# Side-chain preferences of a minibinder against an actinomycete AMP-binding enzyme

The target is an AMP-binding enzyme from Actinomycetes, or possibly one domain of it: MVFAGYVAEHTAQGTRLETTAKIRDGWLDTGDLARVDADGFIYLAGRAKDLIIRGGHNIDPAGIEDALLAHPEVTAAAAVGRPDPHAGEVPVAYVTLTPGARVDPAELLTWATERAPERAAAPREVIVIDAIPLTAVGKPYKLGLRLDATRRAVLAELAAQGAHCDPERILCRPHDGGVRVTVPAPADEAVRRKVTAALDQYVLNWQYAPQPVT

The starting design is a minibinder of 92 residues: SRRFERGGNTIVVMLAKFGPNWFLVLLSIRVKTRDPGVIFELLIGRELFISEEEVRRLVEELKRYVEEHFDEVAEAALEIYDELARRLRLHR

Predicted complex (target, then binder):
Amino acid sequence: MVFAGYVAEHTAQGTRLETTAKIRDGWLDTGDLARVDADGFIYLAGRAKDLIIRGGHNIDPAGIEDALLAHPEVTAAAAVGRPDPHAGEVPVAYVTLTPGARVDPAELLTWATERAPERAAAPREVIVIDAIPLTAVGKPYKLGLRLDATRRAVLAELAAQGAHCDPERILCRPHDGGVRVTVPAPADEAVRRKVTAALDQYVLNWQYAPQPVT
Amino acid sequence: SRRFERGGNTIVVMLAKFGPNWFLVLLSIRVKTRDPGVIFELLIGRELFISEEEVRRLVEELKRYVEEHFDEVAEAALEIYDELARRLRLHR
């Protein structure tokens, strides 16, 4: 069943089902918590980072989100952390715009920066998308946004080191309360060393994908 | 997006476009559990790197499946909750 496979890949932190007949990728993560209106509360069932939102991040996403929502052309905003080689993590924001809006991401970045209570609370980047993924309770699905932000950061770093790749070749998965990133290894050893050195500057759980020998 | 509601349970199918041939499909399942006052929410997101035509066909198939199999989907989420509760003694 296709959708049982989806369950395994995104709610799956720490526990996996081993049958492939039921799940396309053979995974079901049992790390969820049981909560009544617990959309910001750690699930007492003992995990999972996807369902435990209040775990000690110092950046207040609400301030960034409120600043962006004050812009007349912004219809929705969600802020998440992205890996950064100097700060460990920096805030980035995803927004949706009114139909026909002409504001660009640079204008939105300036707008939010001017309204930040301090420089560190300003978002590093504003990303315009068609729709922010919302849960059944109407809240942003921030794990998905964090995975996307991590992928964008890794893609940009690979490009900077001369190792461009298609976005789909970067695997981002939840892992031990964070994100694990698998990247294709460059064939050129000099490029691979530059990539390794650059990615090792991030606070990031990453690895090279196995390369077929042929 | 499409929202389905039945018997106090809610299932939402969402599609977000992050770029050309770069999408997120989200299935959000919210169910009343057998434990009084406890609601379980299961979130399933999948990044897909396919054409917009292909992802929209997949999303329409998923919506049809949820509409046709709502109770089966909700029960599957409940089975996951019951297993978690048993392992972590939430029902004691």

The site centres on a target loop, which includes P133, T135, A136, V137 and Y141, and on the following helix, which carries L145 and the charged residues D148, R151 and R152. The binder meets this surface mainly with its four strands. All structures and binding outcomes described here come from computation, and none has been measured. Each variant makes one substitution in the template, meaning the best design so far, and is compared with it. Substitutions always refer to the binder.

## 1. L43N

Carrying L43N, the binder is predicted to interact far more strongly with the target than the starting design does. Position 43 lies on strand 4, where leucine and asparagine both rest against target T135 and Y141. These neighbours bear hydroxyl groups, so a compact amide plausibly suits them better than a branched hydrocarbon. The pose also shifts: binder E41 gains a hydrogen bond to the backbone of target V137, while binder L26 leaves target P133. This variant becomes the template.

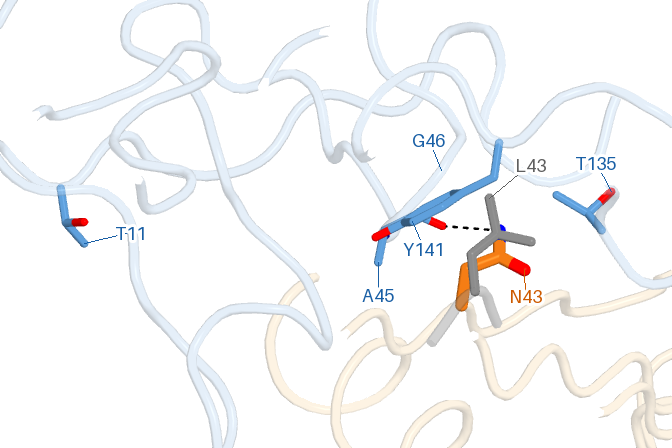
L43N, with the old side chain in gray, the new one in orange and target residues, including T135 and Y141, in blue. In every panel, a dashed line is a polar contact in that particular model; the description keeps to bonds found in a majority of the models.

## 2. L15V

If we introduce L15V, predicted binding holds steady. Leucine at this strand 2 position only grazes target A131, and the shorter valine does the same, so there appears to be little packing to lose. The template keeps L15.

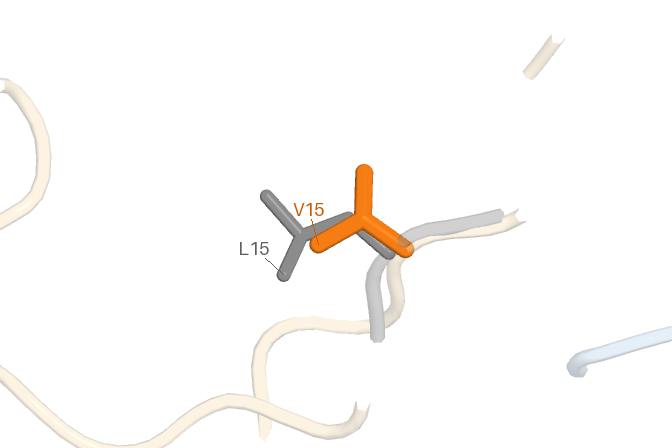
L15V, with no target residue near enough to be drawn.

## 3. W22R

For the W22R variant, the computed affinity improves. On strand 3, tryptophan forms a hydrogen bond with target D148 and lies against target R151, R152 and P167. Arginine trades these contacts for a salt bridge to D148, although it comes near the like charge of R152. In the shifted pose, binder G45 also gains a backbone hydrogen bond to target Y141. A slimmer side chain with a polar tip may fit this charged patch better than the bulky indole. W22R is carried forward.

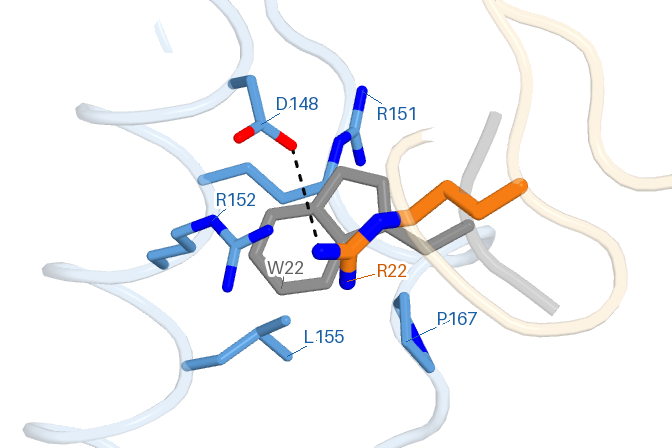
W22R among target D148, R151, R152, L155 and P167.

## 4. V38Y

The modelled effect of V38Y on binding is neutral. Residue 38 sits in a binder loop, and neither valine nor tyrosine holds a consistent contact with the target. The added ring apparently finds no partner, and the substitution is set aside.

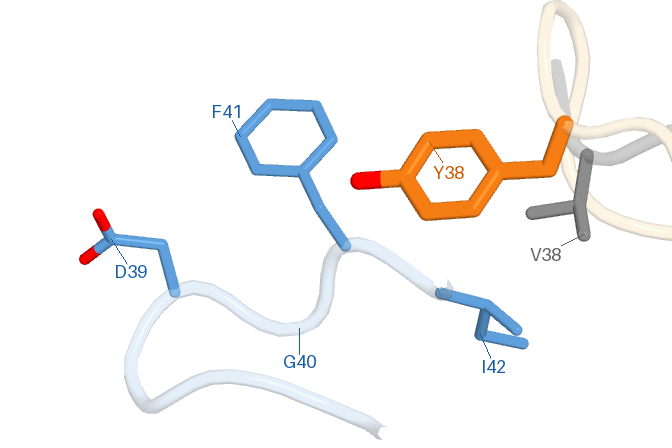
V38Y with target D39, G40, F41 and I42.

## 5. T10V

For binding to the target, T10V is predicted to be inconsequential. Threonine and valine have similar shapes, and both touch target A136 from strand 2, which suggests that the hydroxyl is dispensable. Among other changes in the pose, the hydrogen bond between binder G45 and target Y141 disappears without a net penalty. The template keeps T10.

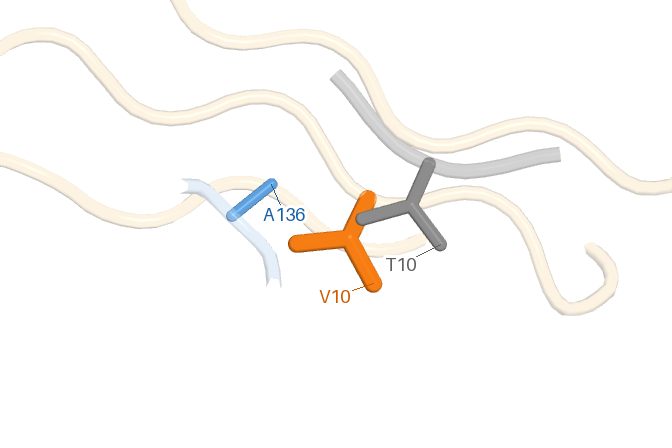
T10V beside target A136.

## 6. M14L

The binder bearing M14L falls far short of the template in predicted binding. Methionine on strand 2 reaches both P133 and L134 of the target, whereas leucine reaches only P133. The longer, unbranched side chain probably follows the contour of the loop more closely. Binder G45 also loses its hydrogen bond, but T10V tolerates that loss, so it is unlikely to be the whole explanation. M14 is retained.

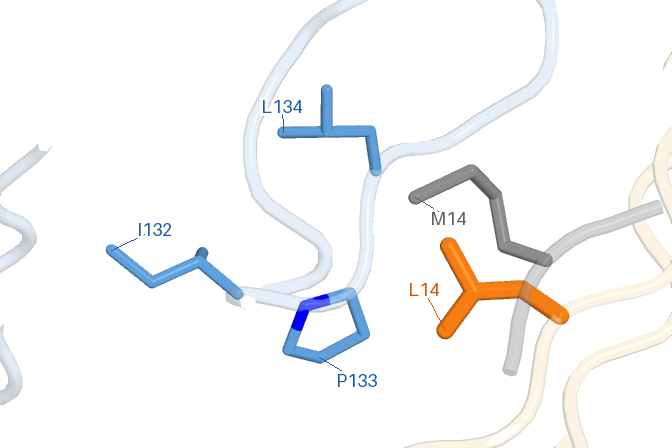
M14L with target I132, P133 and L134.

## 7. N43Y

Carrying N43Y, the binder forms a modelled interaction that is much weaker than that of the template. Tyrosine still contacts target T135 and Y141, but the pose shifts, and their respective hydrogen bonds with binder E41 and G45 are lost. The large ring may keep strand 4 from settling against the loop, despite its polar hydroxyl. The template keeps N43.

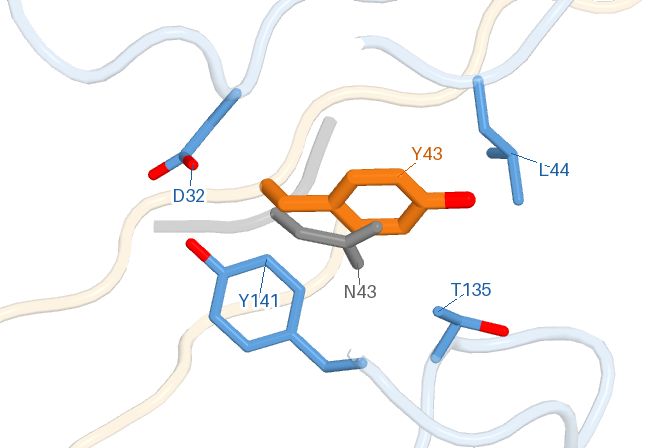
N43Y with target D32, L44, T135 and Y141.

## 8. L26T

If we introduce L26T, we see much looser binding in the prediction. Both residues contact target Y141 from strand 3, so the contacts alone do not explain the size of the decline. One possibility is that the shorter, more polar threonine covers the aromatic ring less well than leucine does. L26 stays.

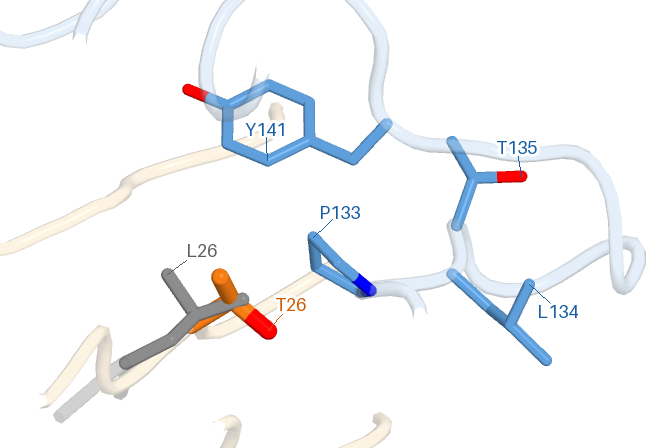
L26T with target P133, L134, T135 and Y141.

## 9. L84Y

For the L84Y variant, the predicted affinity is essentially unchanged. Leucine on helix 1 touches target L28 and I42. Tyrosine lies against target L28, T30 and A34 and forms a hydrogen bond to the backbone of target D32. These new contacts with the target's N-terminal region bring no evident advantage, and the substitution is not adopted.

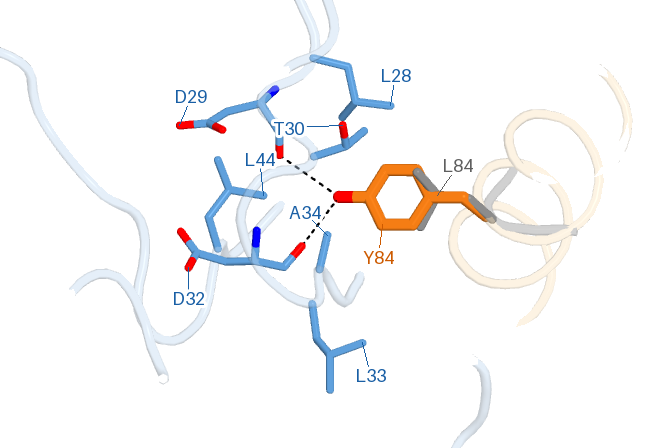
L84Y, with the old binder laid onto the new pose, near target L28, T30, D32 and A34.

## 10. R30A

The computed effect of R30A on binding is favorable. Arginine on strand 3 presses against target V137, whereas alanine only brushes target A136 and V137, so added packing does not account for the gain. The arginine has no salt-bridge partner on the target, and removing a long, charged side chain from beside these nonpolar residues may let the binder sit more comfortably. R30A joins the template.

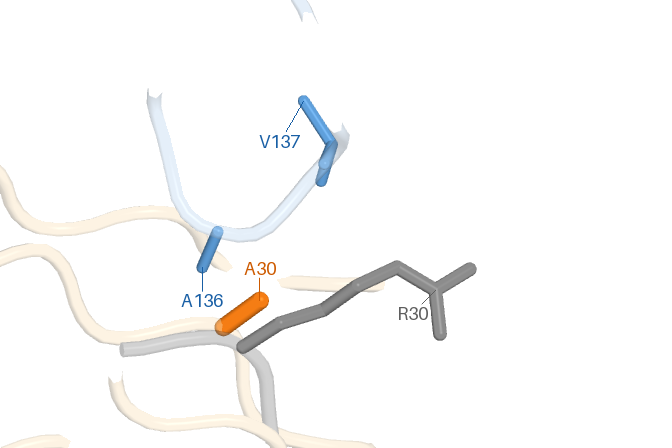
R30A beside target A136 and V137.

## 11. N43T

For binding to the target, N43T is predicted to be harmful. Asparagine contacts both T135 and Y141 of the target, but threonine keeps only Y141. Threonine is polar, yet it is shorter and branches next to the backbone, which suggests that this position needs reach as well as polarity. The template is unchanged.

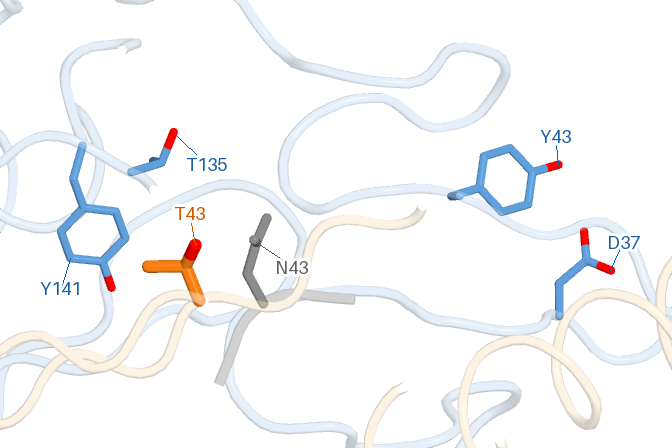
N43T with target D37, Y43, T135 and Y141.

## 12. A85L

The binder bearing A85L performs like the template in modelled binding. Neither residue at this helix 1 position keeps a stable contact with the target, so the extra hydrophobic bulk seems to go unused. Binder F40 meets target L33 in the shifted pose, with no apparent benefit. A85 is retained.

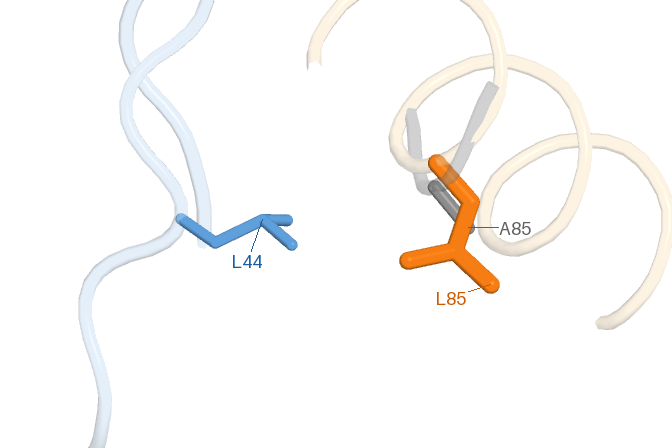
A85L, with the old binder superposed on the new pose, near target L44.

## 13. N43H

Carrying N43H, the binder is expected to hold the target about as strongly as the template does. Histidine preserves the contacts with target T135 and Y141. Like asparagine, it offers a compact, planar polar group, which may explain why it serves where leucine, tyrosine and threonine fare worse. The hydrogen bond from binder E41 to target T135 is lost at no net cost. With no gain from the exchange, N43 stays.

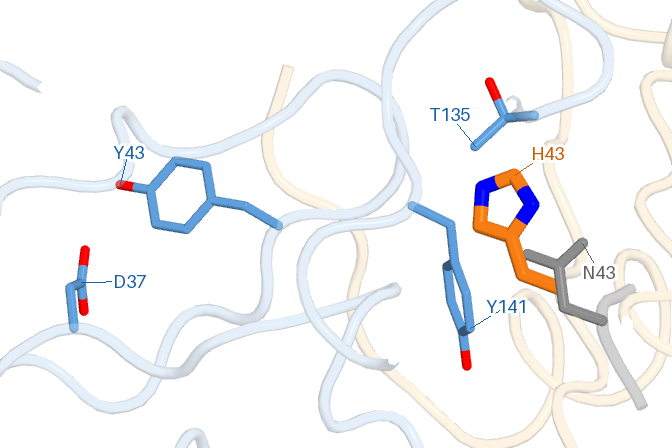
N43H with target D37, Y43, T135 and Y141.

## 14. R92Y

If we introduce R92Y, computed binding stays level. Arginine at the binder's C-terminus has no lasting target contact, and tyrosine only skims target A38. The position appears peripheral, and the template keeps R92.

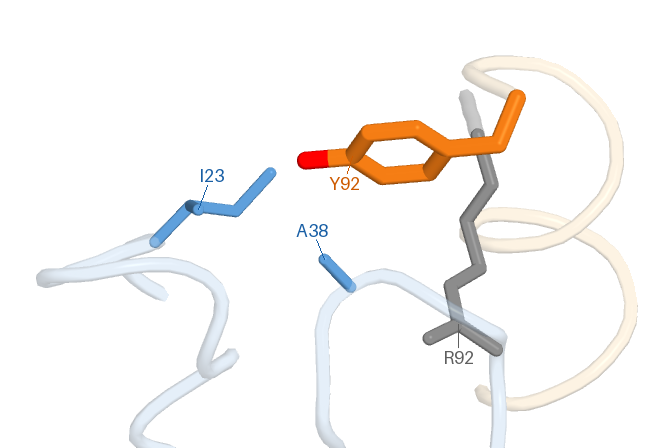
R92Y, with the old binder overlaid on the new pose, near target I23 and A38.

## 15. R22Y

For the R22Y variant, the predicted affinity holds steady. Tyrosine replaces the salt bridge to target D148 with hydrogen bonds and packing to both D148 and R151, and it removes a positive charge from beside target R151 and R152. Meanwhile, binder F18 loses its backbone hydrogen bond to target R152. These changes may offset one another, and the salt bridge itself appears replaceable. R22 remains in the template.

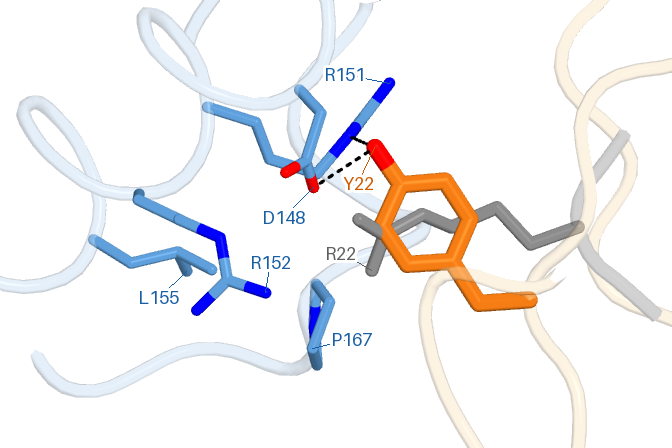
R22Y among target D148, R151, R152, L155 and P167.

## 16. L58I

The effect of L58I on binding is predicted to be neutral. Leucine on helix 1 makes no consistent target contact, while isoleucine touches target M1. A contact at the very end of the target chain is probably too mobile to contribute much, and the substitution is not kept.

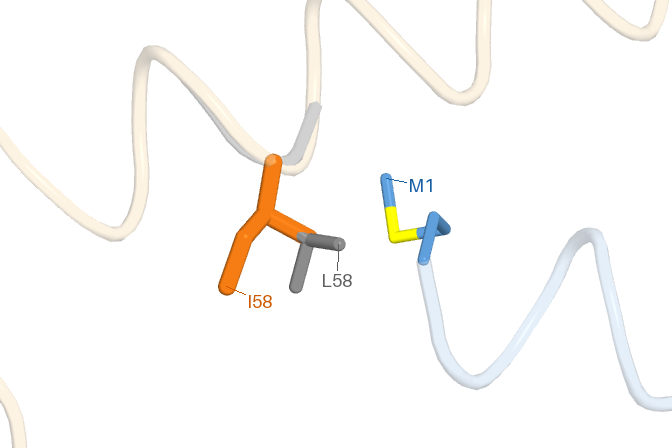
L58I beside target M1.

## The resulting design and the preferences of the site

The best design combines L43N, W22R and R30A: SRRFERGGNTIVVMLAKFGPNRFLVLLSIAVKTRDPGVIFELNIGRELFISEEEVRRLVEELKRYVEEHFDEVAEAALEIYDELARRLRLHR

It is predicted to bind far better than the starting design, and its interface is modelled with confidence.

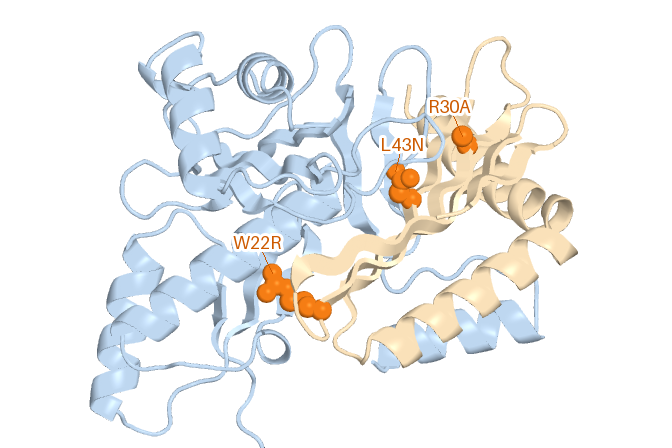
The whole final complex, with the target in pale blue, the binder in pale orange and the side chains that differ from the start as orange spheres.

The predictions favor a sheet that lays hydrophobic side chains over target P133 and Y141, through binder M14, A16, L24 and L26. Methionine at 14 and leucine at 26 are strongly preferred to the one alternative tried at each. Binder F18 lies against target Y94, I129 and L145, and binder R3 and S28 form hydrogen bonds to the backbone of target A136, although no variant tests these three positions.

Around this hydrophobic centre, the predictions favor polar groups of suitable size. Binder position 43, facing target T135 and Y141, does best with asparagine or histidine. Position 22, facing target D148 and R151, does better with arginine or tyrosine than with tryptophan. Beside the nonpolar target V137, position 30 prefers a small alanine to arginine.

The choices to avoid, on these predictions, are leucine, tyrosine or threonine at 43, leucine at 14 and threonine at 26, along with tryptophan at 22 and arginine at 30. Bulkier residues at the peripheral positions 38, 84, 85 and 92 leave modelled binding about the same, so the fit against the target's central loop and adjoining helix deserves attention first.